Fitting a helical minibinder to a DUF3343 domain

A surface that mixes greasy and charged side chains poses an awkward chemical problem. A binder has to cover the nonpolar parts, yet any polar group it shields from water needs a new partner. The site here was such a surface, built from helix, strand and loop on a DUF3343 domain-containing protein from Eubacteriales Family XIII. Incertae Sedis. All structures and binding outcomes below came from computation, not experiment.

The target sequence: MEYIVTFHTHFDALQYERFLKKEGIKGKLQPVPRALSSSCGTCVKFAAKEPAEENPKFVDHEFEKLFAVGDDGYVFLADGDADGL

The starting design, a 94-residue minibinder: SDSDEEVAYLEAWAERMYRDFKREVRRIAREAEDPEEAKRRIRDMKDDFIELLRIVFENNMKDKRERREYVRRMEEKAEDFVDRVIRRLERRFQ

The binder met the target with two helices. The first lay over the target's Pro31 and Cys40, and the second over its Leu14, Arg18 and Leu29. Every mutation was made in the binder, on the current lead, which at first was the starting design.

The first mutant was Leu10→Ile, in the first helix, where leucine rested on the target's Pro31. Its predicted binding was judged equivalent, and the lead was kept. Isoleucine only grazed the proline, suggesting that a snug fit there mattered little.

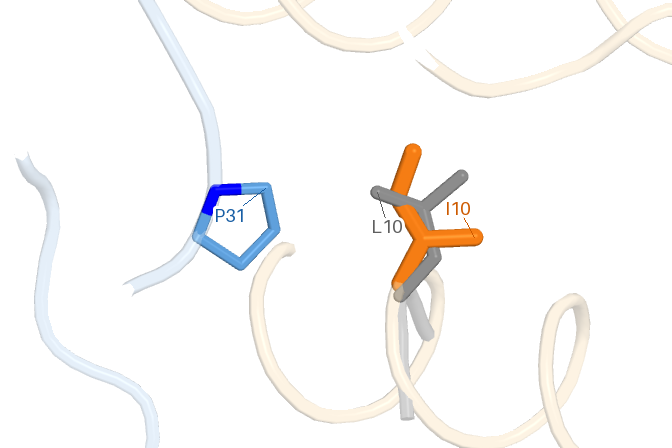
Leu10→Ile beside Pro31, with the old side chain gray, the new one orange and target residues blue. In every panel, a dashed line is a polar contact in that particular model; a bond that most other predictions lack is treated as absent in the text.

Ile55→Lys changed a second-helix residue that lay against the target's Leu29. With this mutation the modelled complex strengthened greatly, and it became the current lead. Lysine kept the Leu29 contact, packed against the target's Glu17 and formed a salt bridge with it. Its hydrocarbon stem and charged tip probably suited a spot where a greasy residue adjoined an acid.

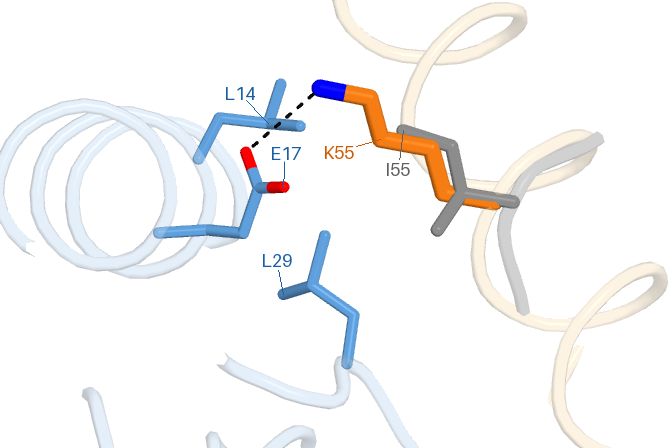
Ile55→Lys with the target's Leu14, Glu17 and Leu29.

Lys55→His then replaced that lysine, with its contacts to Glu17 and Leu29. The result was predicted to be a far looser binder, so lysine stayed. Histidine touched Leu29 but lost Glu17. Shorter and mostly uncharged, it apparently could no more pair with the acid than isoleucine could.

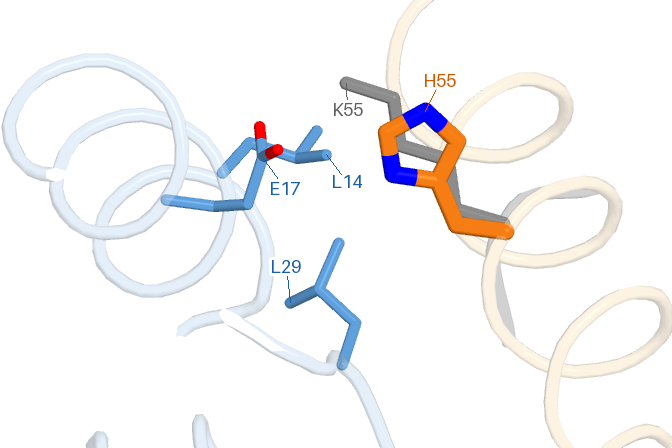
Lys55→His with the target's Leu14, Glu17 and Leu29.

Leu52→Ile altered a second-helix residue nestled among the target's His10, Leu14 and Leu29. It left predicted affinity about the same and was not adopted. Isoleucine gave up Leu14 but held the others, while the binder's Met17 gained contact with His10. A similar nonpolar shape seemed sufficient.

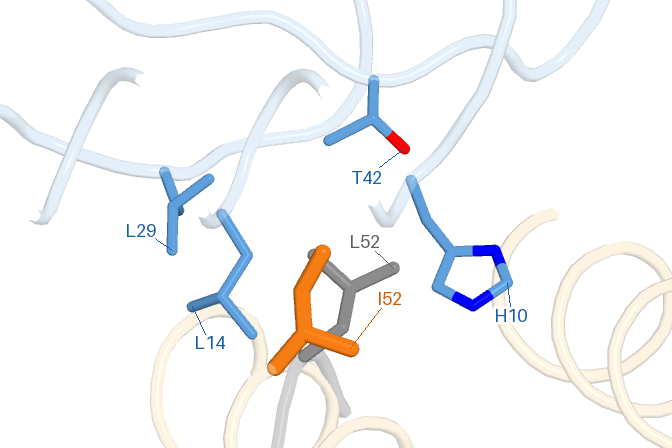
Leu52→Ile among the target's His10, Leu14, Leu29 and Thr42.

Leu10→Gln and Asp48→Asn came together. Leu10 had touched the target's Pro31, while Asp48, in the second helix, lay on its Leu14 and formed a salt bridge with its Arg18. Of the lead and this mutant, the better predicted binder was the lead. Glutamine hardly reached Pro31, and asparagine kept Leu14 but lost the bridge. Either mutation, or both, could have been responsible.

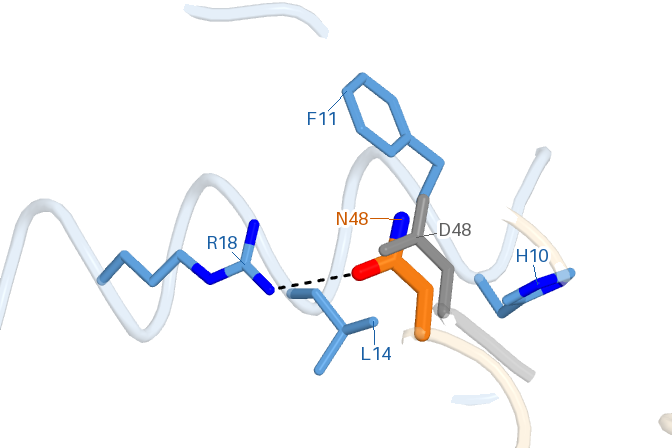
Asp48→Asn with the target's His10, Phe11, Leu14 and Arg18.

Glu5→Asp shortened a first-helix acid that only brushed the target's Arg34. Computed binding showed no real change, and the lead stood. Aspartate made a salt bridge and a backbone hydrogen bond with Arg34, but perhaps water competed too well at this edge for them to count.

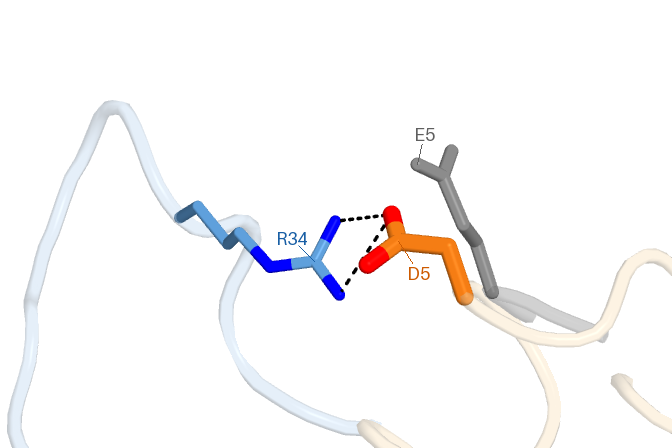
Glu5→Asp beside the target's Arg34.

Met17→Leu changed a first-helix residue in faint contact with the target's Cys40, Gly41 and Thr42. Its predicted binding was judged better, making it the current lead. Leucine settled against the target's His10, and the binder's Asp20 now packed on and hydrogen-bonded to that histidine, although Leu52 lost touch with the target's Leu14. The compact side chain may have helped seat the helix around His10.

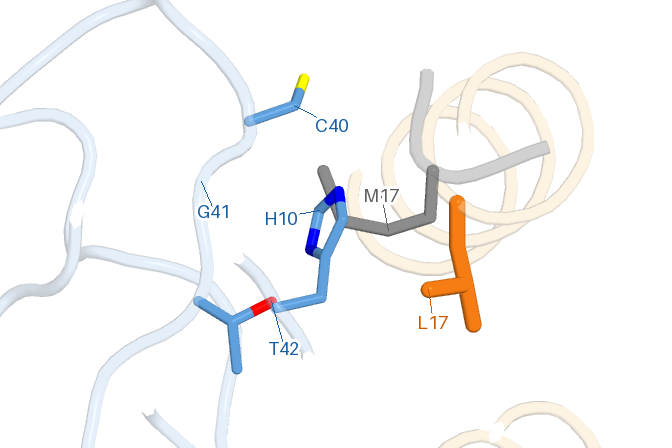
Met17→Leu with the target's His10, Cys40, Gly41 and Thr42.

Leu17→Lys put a charge in place of the leucine lying on His10. The modelled complex weakened, and leucine was retained. Lysine still touched His10 and hydrogen-bonded to the backbone of the target's Cys40, and the binder's Trp13, Phe49 and Leu52 gained contacts. However, Asp20 let go of His10 and Asp48 lost its bridge to Arg18. The new contacts apparently did not repay those losses or the cost of confining a charge.

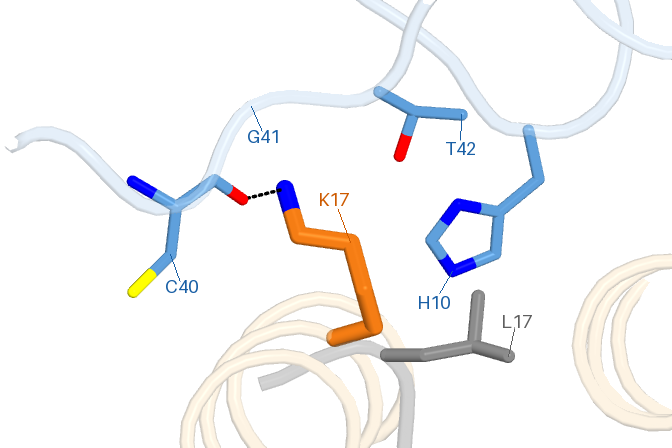
Leu17→Lys with the target's His10, Cys40, Gly41 and Thr42.

Val56→Arg replaced a small second-helix residue that sat on the target's Leu29, Gln30 and Pro31. This mutant was predicted to bind far more loosely and was dropped. It could not be placed reliably on the target, so its contacts were unknown. A long, charged side chain probably had no room against that strand.

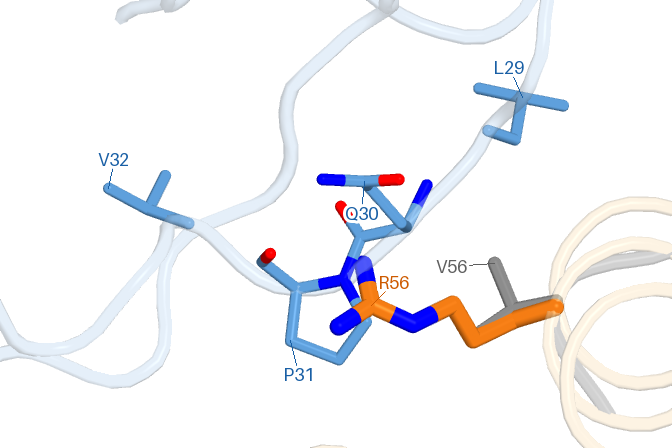
Val56→Arg, laid onto the earlier design's pose, with the target's Leu29, Gln30, Pro31 and Val32.

Asp20→Gln changed the first-helix acid that packed and hydrogen-bonded against the target's His10. It lowered predicted affinity, so aspartate stayed. Glutamine found no lasting partner, and Asp48 lost its bridge to Arg18, though Leu52 picked up the target's Leu14 and Thr42. A short carboxylate was likely the better match for the histidine ring.

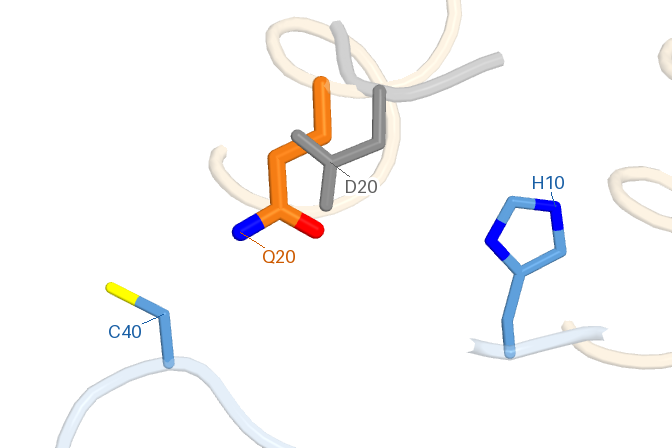
Asp20→Gln near the target's His10 and Cys40.

Asn59→Asp altered a second-helix residue that leaned on the target's Lys28 and hydrogen-bonded to the backbone of its Leu29. Between the two designs, the prediction favored the lead. Aspartate kept Lys28 but lost the hydrogen bond, and Lys55 stopped packing on the target's Glu17. Asparagine can donate a hydrogen bond to a backbone carbonyl and aspartate cannot, which may explain the difference.

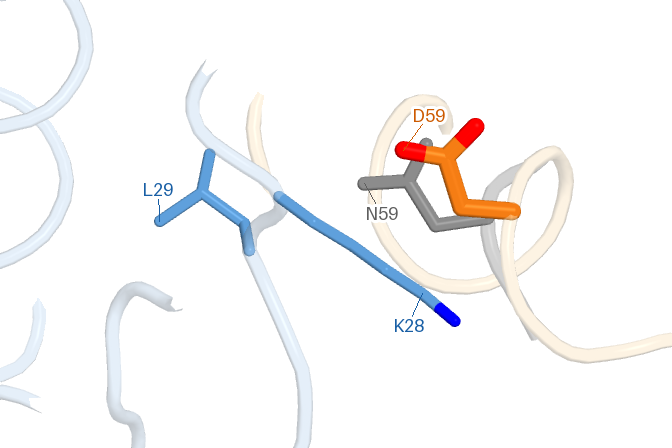
Asn59→Asp beside the target's Lys28 and Leu29.

Leu10→His returned to the binder's leucine over the target's Pro31. Predicted binding neither rose nor fell appreciably, and the lead remained. The new ring lay on the proline, and the binder's Asn60 gained a hydrogen bond to the target's Lys28. The position seemed to accept quite different shapes.

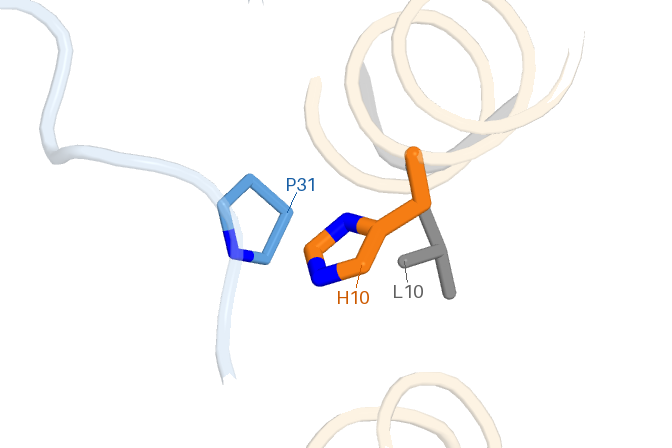
Leu10→His beside the target's Pro31.

Tyr9→Phe removed the hydroxyl from a first-helix residue that touched the target's Pro31, Arg34 and Cys40 and hydrogen-bonded to its Val32 backbone. Its computed binding was judged equivalent, so tyrosine stayed. Phenylalanine kept Pro31 and Arg34 but lost Cys40 and the hydrogen bond, which therefore looked dispensable.

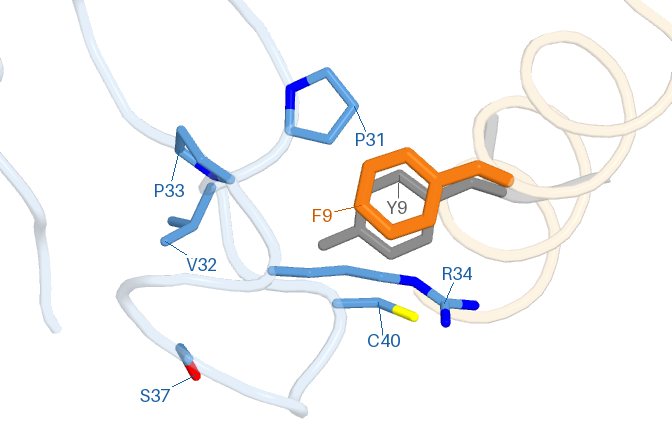
Tyr9→Phe with the target's Pro31, Val32, Arg34 and Cys40.

Tyr9→Arg swapped the same ring, with the same contacts, for a long cation. The modelled complex held about as before, and the lead did not change. Arginine kept the Val32 backbone bond and the Arg34 contact but left Pro31 and Cys40. Neither ring nor hydroxyl seemed essential, although each replacement preserved part of tyrosine's role.

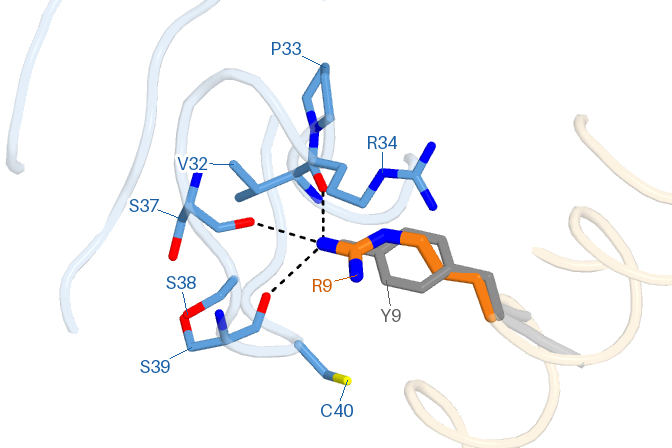
Tyr9→Arg with the target's Val32, Arg34, Ser39 and Cys40.

Glu11→Arg and Arg16→Ser were made together in the first helix. Glu11 had no consistent target contact, whereas Arg16 lay on the target's Ser39 and Cys40 and hydrogen-bonded to Ser39. The result was a tighter predicted binder, and both mutations entered the current lead. Arg11 also stayed off the target, while Ser16 traded the loop contacts for a hydrogen bond to the target's His10, and Leu17 gained its Phe11. A closer fit around His10 was plausible, but neither mutation was tested alone.

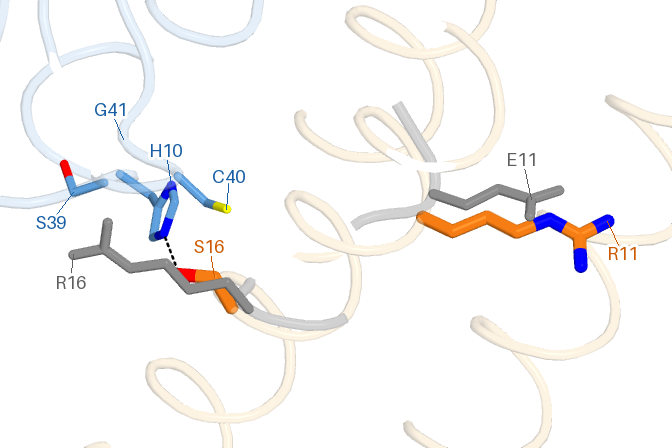
Arg16→Ser, made with Glu11→Arg, near the target's His10, Ser39, Cys40 and Gly41.

Asp48→Gln neutralized the acid that now lay on the target's Phe11 and Leu14 and bridged to its Arg18. It kept predicted affinity roughly unchanged and was not carried forward. Glutamine preserved the packing and replaced the bridge with a hydrogen bond to the target's Gln15. The charge thus appeared optional, at least when another polar contact was available.

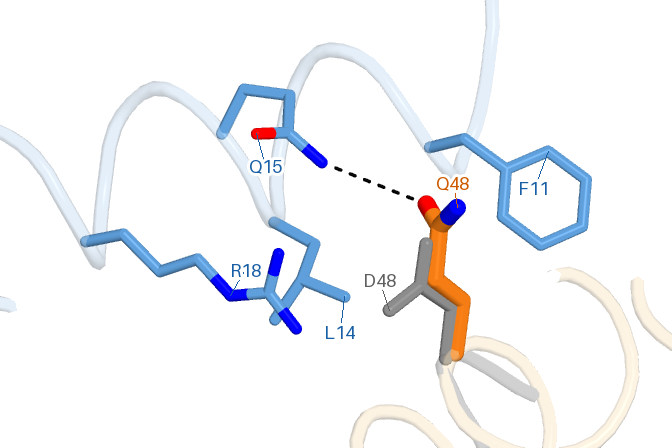
Asp48→Gln with the target's Phe11, Leu14, Gln15 and Arg18.

Leu52→Lys changed the leucine set among the target's His10, Leu14 and Leu29. Of the two designs, the lead was by far the better predicted binder. No trustworthy bound arrangement emerged for the mutant. Since isoleucine had been tolerated, the likely trouble was burying a charge in a largely nonpolar patch.

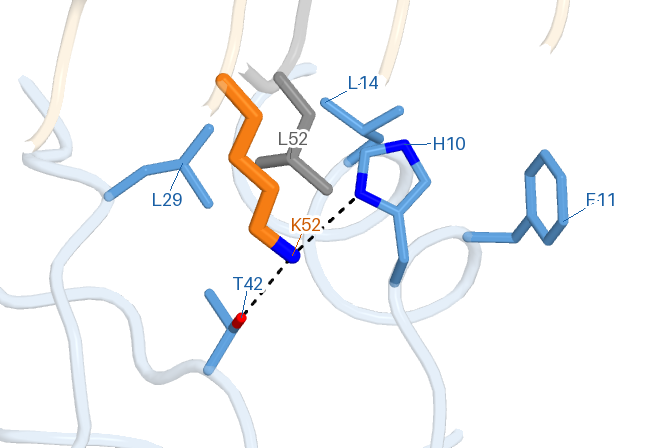
Leu52→Lys with the target's His10, Phe11, Leu14, Leu29 and Thr42.

Ser16→Asn enlarged the serine that hydrogen-bonded to the target's His10. The predicted change in binding was negligible, and serine stayed. Asparagine kept that bond and added contact with the target's Cys40, suggesting that either small polar residue could serve.

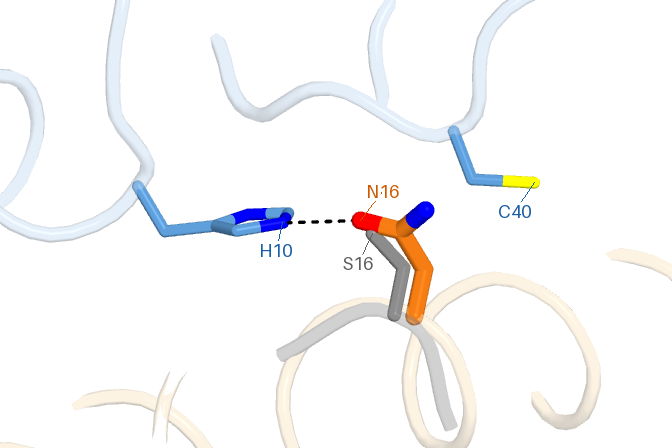
Ser16→Asn with the target's His10 and Cys40.

The best design overall carried Glu11→Arg, Arg16→Ser, Met17→Leu and Ile55→Lys. It was predicted to bind far better than the start, with a confidently modelled interface.

Its sequence: SDSDEEVAYLRAWAESLYRDFKREVRRIAREAEDPEEAKRRIRDMKDDFIELLRKVFENNMKDKRERREYVRRMEEKAEDFVDRVIRRLERRFQ

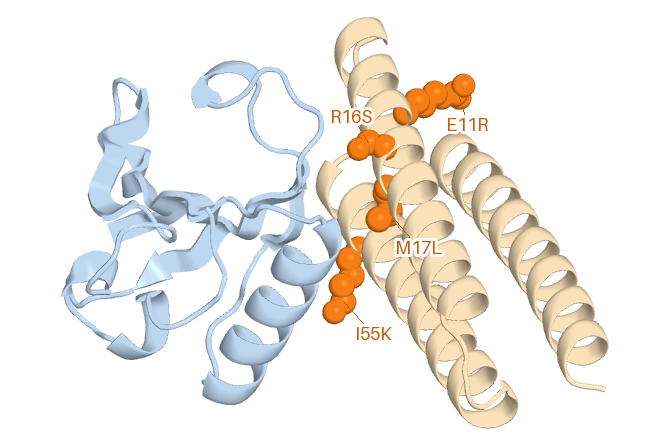
The final complex, with the target pale blue, the binder pale orange and the side chains that differ from the start as orange spheres.

The predictions favored a nonpolar center ringed by well-matched polar groups. On the binder's second helix, that meant leucine or isoleucine at 52 and valine at 56 over the target's Leu29 region, lysine at 55 reaching its Glu17, and asparagine at 59 bonding to its backbone. On the first helix, they favored surrounding the target's His10 with leucine at 17, aspartate at 20 and serine or asparagine at 16, the serine having arrived with Arg11. The binder's Trp13 and Glu51 also contacted the target, but were never varied.

Binder positions 5, 9, 10 and 48 tolerated the single substitutions tried, though changing 10 and 48 together to glutamine and asparagine lowered predicted binding. Above all, the predictions argued against long positive side chains at 52 and 56 and against giving up the lysine at 55, and less strongly against lysine at 17, glutamine at 20 and aspartate at 59.